# Reading a nanobody interface against an SRPBCC family protein

The target is a bacterial SRPBCC family protein: MFEIRKTMHIPQPPARVYAAARQVEKFPEVLPNLDSARVLEDEGNGSLITEWTATLKVGPMSKKIVWTERDIWNEAELSCRFELVKGDMKVYHGNWAFIEQDGGTQVQLNVDFELGIPMLGPMVNSIANQVMEQNCDELLEGLKAIAAQEAGSAG

The starting binder is a nanobody: QVKLQQSGGGLVQPGGSLRLSCAASESIASILATGWYRQAPGNQRELVATITSDGSTEYADSVKGRFTISRDNAKNTVYLQMNNLEPGDTAVYYCNLLNFGFPGSFLDYWGQGTQVTVSS

A model of the two together, with the target as the first chain:
Amino acid sequence: MFEIRKTMHIPQPPARVYAAARQVEKFPEVLPNLDSARVLEDEGNGSLITEWTATLKVGPMSKKIVWTERDIWNEAELSCRFELVKGDMKVYHGNWAFIEQDGGTQVQLNVDFELGIPMLGPMVNSIANQVMEQNCDELLEGLKAIAAQEAGSAG
Amino acid sequence: QVKLQQSGGGLVQPGGSLRLSCAASESIASILATGWYRQAPGNQRELVATITSDGSTEYADSVKGRFTISRDNAKNTVYLQMNNLEPGDTAVYYCNLLNFGFPGSFLDYWGQGTQVTVSS
């Protein structure tokens, strides 16, 4: 199992960054490899079932990926816990936290995941972790972009 | 979809050699990791050898010094040269192409399997 722990500073108030992160449908607009994201079901009490689609391209090869998550948003805490409902990963869950810091927000993104591929060697495990860390960095940059757009609109 | 066609297996005496081939239907030049796994009856599939896009290699301890993995990007083929074979090497051998992508996703392709039997 791999553990990814990332932070990013976003110069907007935590409530705005939280609201930006909850607008999952905007992430495809800022992340080129993400094709769509949408809410399939509102389960109540901040719990949403979301469907995500992406295209993984390597040279002339590509694969369309679809997965669904349960994203449990907590407005009082300005946090989200998420977990895989359906997809290729053996383990995929994590959380977002939006903490006031230095006149803006420290965003914390924590992801735990496990591939369903048996007996990965240390070299392949290192590559998988590196790629997933980069993907998380791109997700955080996307959030920063969405939050910047919302600040302009709200202003 | 990428298809992997394996060849080169068979029956061999202890101490003998075999060369396994795994030909991909698409370019493998940008695939991050390709490798060989094996599975004997009643056992879990285990990693035998891996080669990355930059040419780095990794081997299971049980085959180190006897097996050599290589790839020919021009032929879209991964090879496993197996020397000094032992009865414990008897298994179905599978080739694999592996890449990773956006969170929640990965791309993997497996060959159909090739039986290697080392007579006792």

Nothing here is measured: every structure and every effect is predicted. Numbering runs sequentially along each chain, without an antibody scheme.

The nanobody's CDR3 lies among the target's strands and helices, with Phe100, Phe102 and Phe106 meeting largely hydrophobic surfaces. CDR2 covers the helix around target Met123, while CDR1 reaches target Val58 and Gly59. Each mutant is compared with the reference, the best design so far.

## p.Ser56Gly

Binder Ser56, in CDR2, only grazes target Met123. Is complex formation favoured or disfavoured by p.Ser56Gly?

Neither; predicted binding is about the same. Glycine grazes Met123 too, suggesting that the serine side chain contributes little. The starting design remains the reference.

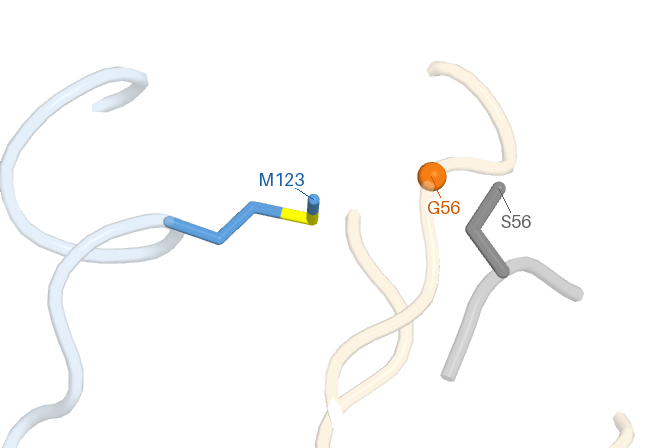
Replacement p.Ser56Gly beside target Met123, with the old side chain gray, the new one orange and target residues blue. In every panel, a dashed line is a polar contact in that particular model; only those that persist from model to model count as bonds in the text.

## p.Pro103Leu

Binder Pro103, in CDR3, rests against target Tyr92 and Asn135. Is it fair to say that the p.Pro103Leu mutant outperforms the reference?

It is, by a wide predicted margin, and it becomes the reference. Leucine contacts target Trp67, Asn135 and Leu139, and its backbone hydrogen-bonds to Asn135. The longer side chain probably fills hydrophobic space that proline cannot reach, and leucine also has the backbone NH that proline lacks.

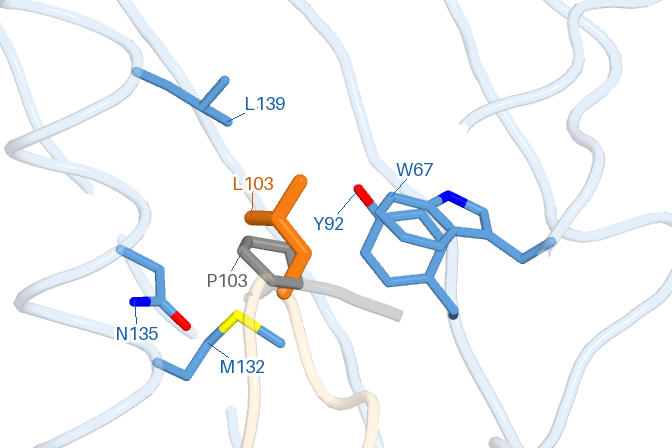
Replacement p.Pro103Leu with target Trp67, Tyr92, Met132, Asn135 and Leu139.

## p.Leu98Arg

Binder Leu98, in CDR3, leans on target Ile117. Is the p.Leu98Arg mutant worse at binding than the reference?

Yes, it is predicted to be worse, and is set aside. Arginine keeps Ile117 and hydrogen-bonds to the backbone of target Pro118, but binder Trp110 loses Pro118. The new bond may not repay the cost of placing a charge against a nonpolar loop.

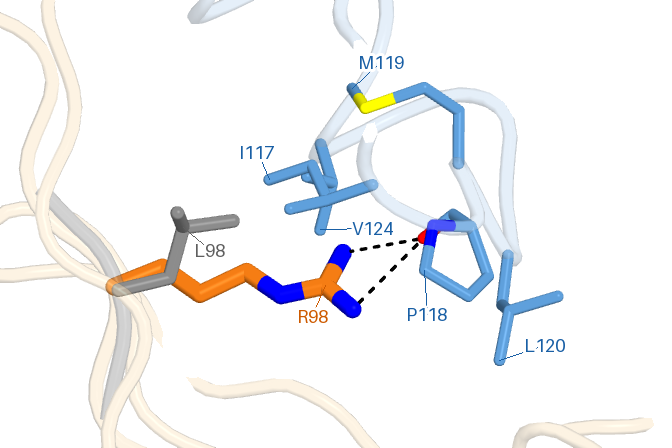
Replacement p.Leu98Arg with target Ile117, Pro118, Met119, Leu120 and Val124.

## p.Gly101Phe

Binder Gly101, in CDR3, brushes target Leu56, Val131 and Asn135. Does p.Gly101Phe make this a better binder?

No, a far worse one in the prediction, so glycine stays. The ring reaches target Leu115 and Ala128, which binder Phe100 already covers. Crowding, or the loss of glycine's backbone freedom, may outweigh the added contact.

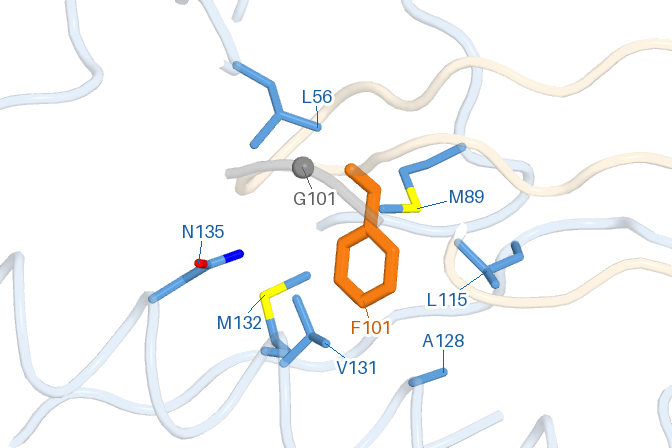
Replacement p.Gly101Phe with target residues including Leu115, Ala128, Val131 and Asn135.

## p.Ser56Thr, p.Glu58Asp and p.Leu103Phe

Binder Ser56 skims target Met123. Binder Glu58 lies along target Gly121, Pro122 and Met123, hydrogen-bonding to the Met123 backbone, and binder Leu103 meets target Trp67, Asn135 and Leu139. What is the binding verdict on these replacements?

Unfavourable: predicted binding is much weaker, and the reference stands. Thr56 contacts Met123 and Phe103 adds target Tyr92 and Met132, but Asp58 and Phe103 lose their predecessors' hydrogen bonds. Aspartate may be too short, though no replacement is tested alone.

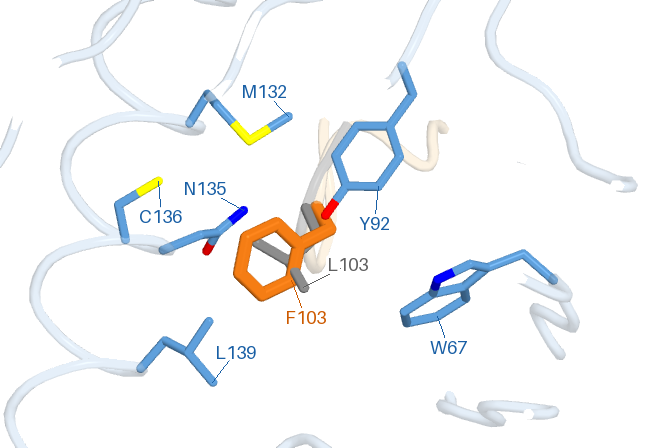
Replacement p.Leu103Phe with target residues including Trp67, Tyr92, Met132 and Leu139.

## p.Thr50Pro

Binder Thr50, in CDR2, touches target Met123 and Val124. Does p.Thr50Pro favour or disfavour the complex?

Neither, according to the model, and the reference is unchanged. Proline keeps both neighbours, so compact nonpolar contact seems sufficient without threonine's hydroxyl.

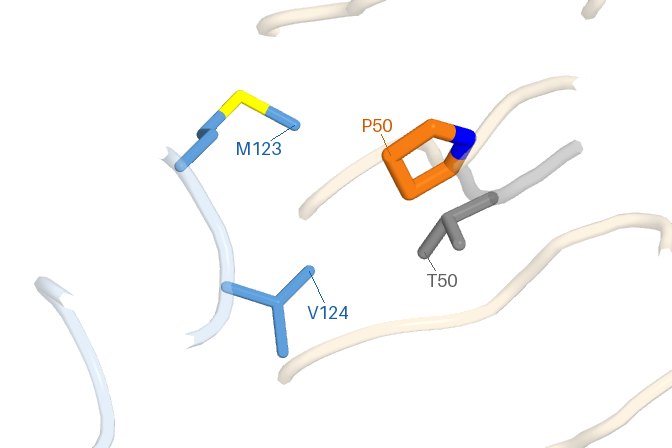
Replacement p.Thr50Pro with target Met123 and Val124.

## p.Thr50Pro, p.Thr52Asn, p.Glu58Ser and p.Phe102Tyr

Binder Thr50, Thr52 and Glu58 all meet target Met123, while binder Phe102 sits among target Leu31, Asn33, Leu34, Asn135 and Leu139. Can we say that this mutant outperforms the reference?

No; it is predicted to fall far short and is dropped. Pro50 keeps its contacts, Asn52 shifts to target Ile127, Ser58 loses the hydrogen bond, and Tyr102 trades Leu139 for target Trp67. Since p.Thr50Pro alone is neutral, suspicion falls on the others, perhaps again the shortening at position 58.

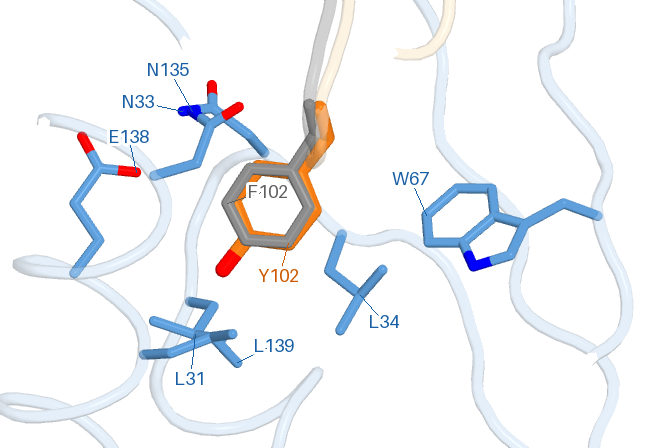
Replacement p.Phe102Tyr with target residues including Leu31, Asn33, Leu34 and Trp67.

## p.Ile31Phe, p.Phe100Leu and p.Gly104Pro

Binder Ile31, in CDR1, touches target Met61. In CDR3, Phe100 spans target Leu115, Val124, Ile127, Ala128 and Val131, while Gly104 only skims target Met89, Leu115, Met132 and Asn135. Does this mutant bind worse than the reference?

No, it is predicted to bind better, and all three replacements carry forward. Phe31 meets target Val58, Leu100 keeps Ala128 and Val131, and Pro104 nestles against target Trp67, Leu84, Met89 and Tyr92. Proline plausibly fills a hollow and stiffens the loop, but the credit belongs to the set.

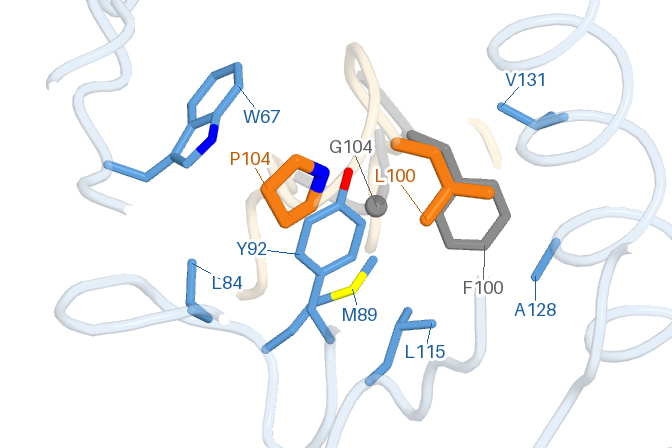
Replacements p.Phe100Leu and p.Gly104Pro with target residues including Trp67, Leu84, Met89, Tyr92, Ala128 and Val131.

## p.Glu26Arg, p.Thr34Val, p.Thr52Val and p.Asp108Glu

Binder Glu26, Thr52 and Asp108 touch target Met61, Met123 and Ile117 respectively; binder Thr34 has no consistent partner. Do these replacements make a better binder?

Yes, the prediction improves, and this mutant becomes the reference. Val52 keeps Met123, Arg26 only grazes Met61, and Val34 and Glu108 make no lasting contact. Binder Asn99 gains a hydrogen bond to the backbone of target Lys57. Direct contacts explain little, so the benefit may come through loop shape.

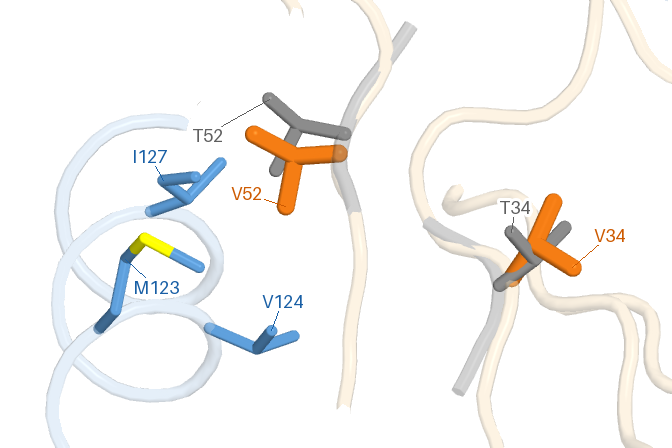
Replacements p.Thr52Val and p.Thr34Val with target Met123, Val124 and Ile127.

## p.Thr50Ser, p.Leu100Phe and p.Leu103Ile

Binder Thr50 touches target Val124, and binder Leu100 meets target Ala128 and Val131. Binder Leu103 contacts target Trp67, Tyr92, Asn135 and Leu139. What is the verdict on this combination?

Unfavourable, with much weaker predicted binding, so it is not kept. Ser50 loosens its contact, Phe100 adds target Leu115, and Ile103 loses Trp67, Leu139 and the hydrogen bond to Asn135. Branching next to the backbone may suit position 103 poorly, though the effects cannot be separated.

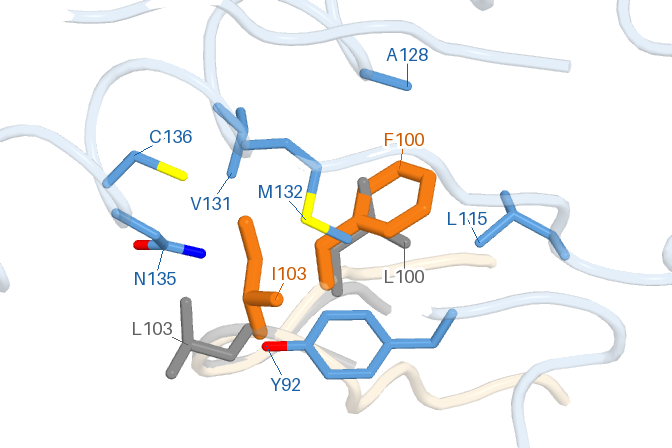
Replacements p.Leu103Ile and p.Leu100Phe with target residues including Tyr92, Leu115, Ala128, Met132 and Asn135.

## p.Arg26Glu, p.Leu32Phe, p.Leu103Phe and p.Ser105Ala

Binder Arg26 grazes target Met61, and binder Leu32 touches target Ile127. Binder Leu103 and Ser105 share target Trp67, with Ser105 also meeting target Ile65. Is complex formation favoured or disfavoured here?

Strongly disfavoured in the model; the reference holds. Glu26 regains Met61, Phe32 adds target Val124, and Ala105 keeps serine's contacts. Phe103 reaches target Met132 and Cys136 but loses Trp67 and the Asn135 hydrogen bond, while binder Pro104 leaves target Leu84. The larger ring may unseat the loop.

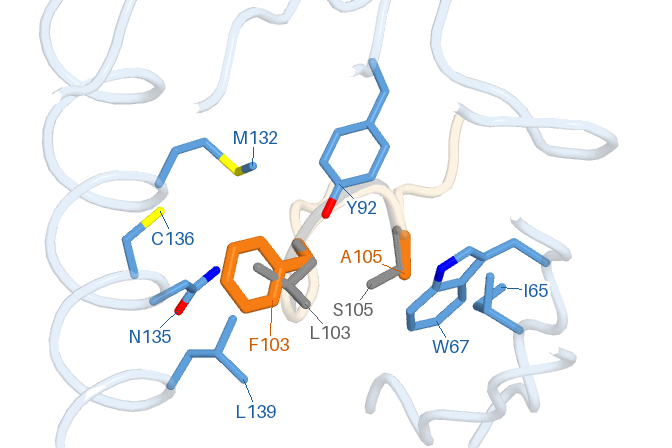
Replacements p.Leu103Phe and p.Ser105Ala with target residues including Ile65, Trp67, Tyr92, Met132 and Cys136.

## p.Ser56Asp, p.Glu58Val, p.Leu98Pro and p.Leu103Phe

Binder Ser56 skims target Met123, to whose backbone binder Glu58 hydrogen-bonds. Binder Leu98 brushes target Leu120 and Val124, and binder Leu103 hydrogen-bonds to target Asn135. Would you say this mutant outperforms the reference?

It does not: its prediction is far poorer, and it is discarded. The model cannot place it reliably, so new contacts are unknown. Disturbing CDR2 and CDR3 anchors together is a possible cause.

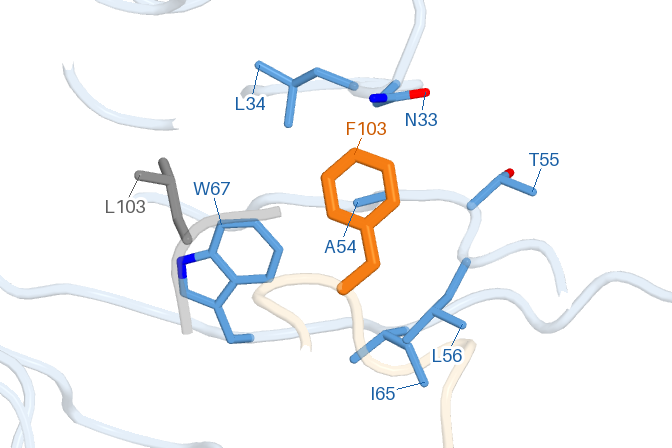
Replacement p.Leu103Phe, with the mutant laid onto the earlier design's pose, near target Leu34, Ala54, Ile65 and Trp67.

## p.Arg26Glu, p.Phe31Val, p.Leu103Phe and p.Glu108Asp

Binder Arg26 grazes target Met61, binder Phe31 covers target Val58, and binder Leu103 lies between target Trp67 and Leu139. Binder Glu108 has no regular partner. Is this mutant a worse binder than the reference?

Yes, far worse by prediction, and the reference stays. Glu26 touches Met61, Val31 keeps Val58, and Asp108 remains unengaged. Phe103 again loses Trp67 and the hydrogen bond to target Asn135. Every mutant carrying it fares badly, which suggests a poor fit, although it never appears alone.

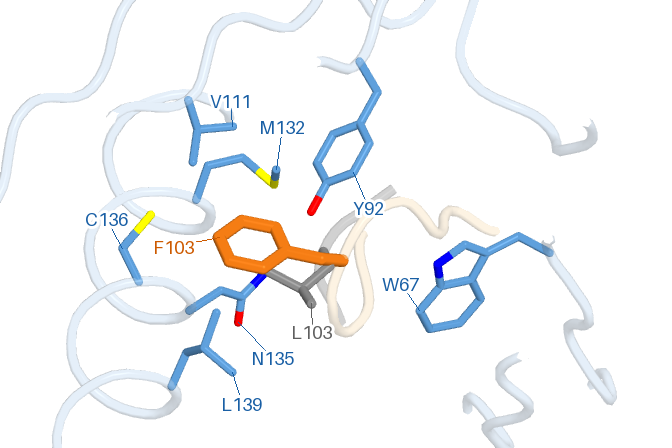
Replacement p.Leu103Phe with target residues including Trp67, Tyr92, Met132, Cys136 and Leu139.

## p.Phe31Ile, p.Val52Ile, p.Leu100Phe and p.Glu108Asp

Binder Phe31 meets target Val58, binder Val52 meets target Met123, and binder Leu100 meets target Ala128 and Val131; binder Glu108 is unengaged. Do these replacements improve the binder?

No, they are predicted to weaken it greatly and are not adopted. No trustworthy pose emerges, so contacts cannot explain the loss. Three replacements restore starting residues, hinting that what works depends on the surrounding sequence.

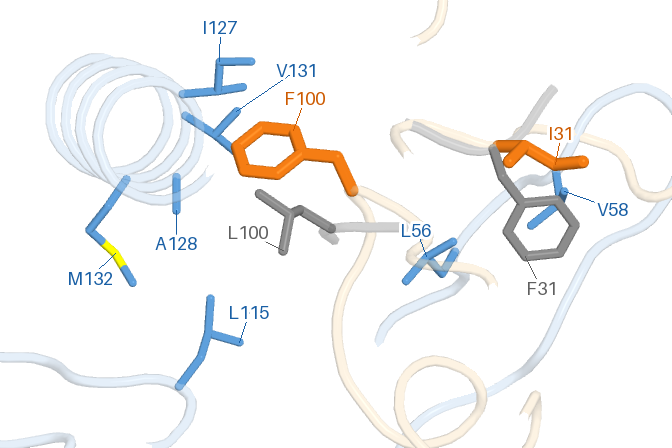
Replacements p.Leu100Phe and p.Phe31Ile, with the mutant laid onto the earlier design's pose, near target Val58, Leu115, Ala128 and Val131.

## p.Leu100Ile

Binder Leu100 rests on target Ala128 and Val131. What is the binding verdict on p.Leu100Ile?

Unfavourable: predicted binding drops sharply, so leucine stays. Isoleucine keeps both contacts and adds target Leu115, but binder Leu103 loses target Trp67 and Leu139, and binder Pro104 loses target Leu84. Moving the branch closer to the backbone apparently shifts the neighbouring anchors.

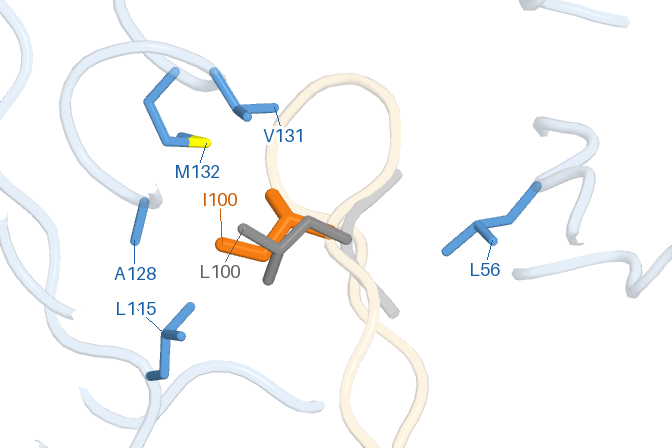
Replacement p.Leu100Ile with target Leu56, Leu115, Ala128, Val131 and Met132.

## p.Arg26Asn, p.Phe102Leu, p.Leu103Asn and p.Phe106Tyr

Binder Arg26 skims target Met61. In CDR3, Phe102 meets target Leu31, Asn33, Leu34 and Asn135; Leu103 meets target Trp67, Tyr92, Asn135 and Leu139; and Phe106 meets target Asp88, Met89 and Leu115. Do these replacements favour or disfavour the complex?

The prediction heavily disfavours it, and the reference is retained. The mutant's placement is too uncertain to read contacts. Shrinking one hydrophobic anchor while making others more polar plausibly undermines the loop's fit.

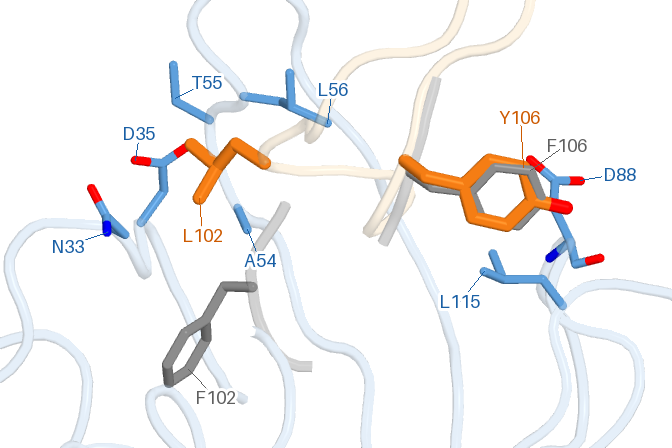
Replacements p.Phe102Leu and p.Phe106Tyr, with the mutant laid onto the earlier design's pose, near target Asn33, Ala54, Asp88 and Leu115.

## p.Glu108Asp

Binder Glu108, in CDR3, makes no persistent contact with the target. Is it fair to say that p.Glu108Asp outperforms the reference?

No; it is predicted to underperform, and glutamate stays. Aspartate touches target Ile117, while binder Leu103 loses target Trp67 and binder Pro104 loses target Leu84. With charge unchanged, side-chain length seems to influence how the loop sits.

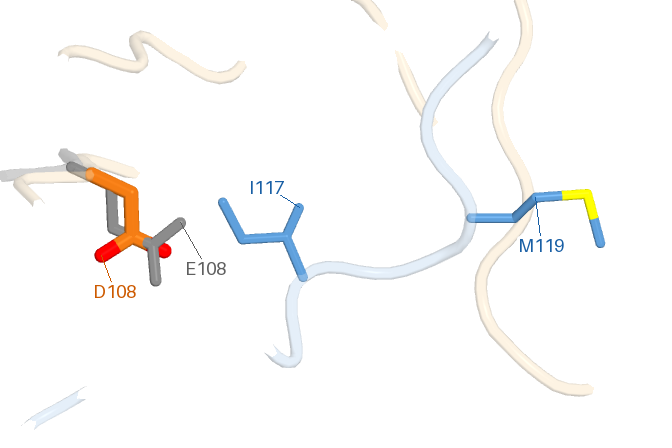
Replacement p.Glu108Asp with target Ile117 and Met119.

## What this target wants

The best design carries p.Glu26Arg, p.Ile31Phe, p.Thr34Val, p.Thr52Val, p.Phe100Leu, p.Pro103Leu, p.Gly104Pro and p.Asp108Glu. It is predicted to bind far better than the start, with a confidently modelled interface.

Its sequence is: QVKLQQSGGGLVQPGGSLRLSCAASRSIASFLAVGWYRQAPGNQRELVATIVSDGSTEYADSVKGRFTISRDNAKNTVYLQMNNLEPGDTAVYYCNLLNLGFLPSFLEYWGQGTQVTVSS

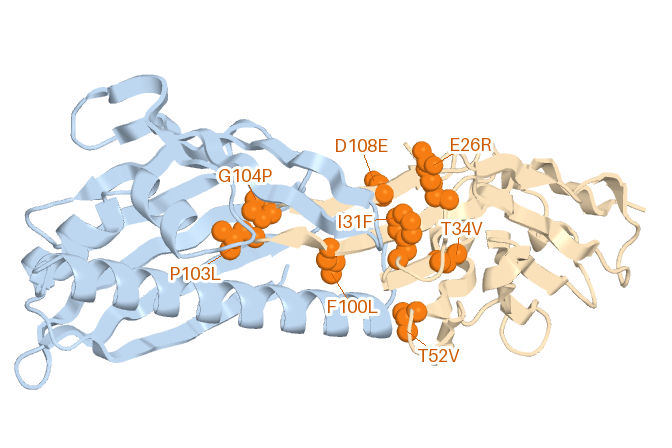
The final complex, with the target pale blue, the binder pale orange and side chains that differ from the start as orange spheres.

The predictions favour a closely fitted, hydrophobic CDR3. The clearest gain is binder Leu103, which reaches target Trp67 and Leu139 and hydrogen-bonds through its backbone to Asn135. Around it, they favour leucine at 100, glycine at 101 and, on evidence from combined replacements, proline at 104 and phenylalanine at 102 and 106.

Elsewhere, the favoured design holds the target Met123 helix with binder Glu58's hydrogen bond and compact side chains at 50 and 52, while binder Phe31 covers target Val58. Binder position 56 tolerates glycine, and 108 prefers glutamate despite lacking a steady contact.

The predictions argue against arginine at binder position 98, isoleucine at 100 and a bulky ring at 101, and less directly against replacing Leu103 or shortening Glu58. Added contact is often no gain here, particularly when CDR3 loses its hold on target Trp67 and Leu84.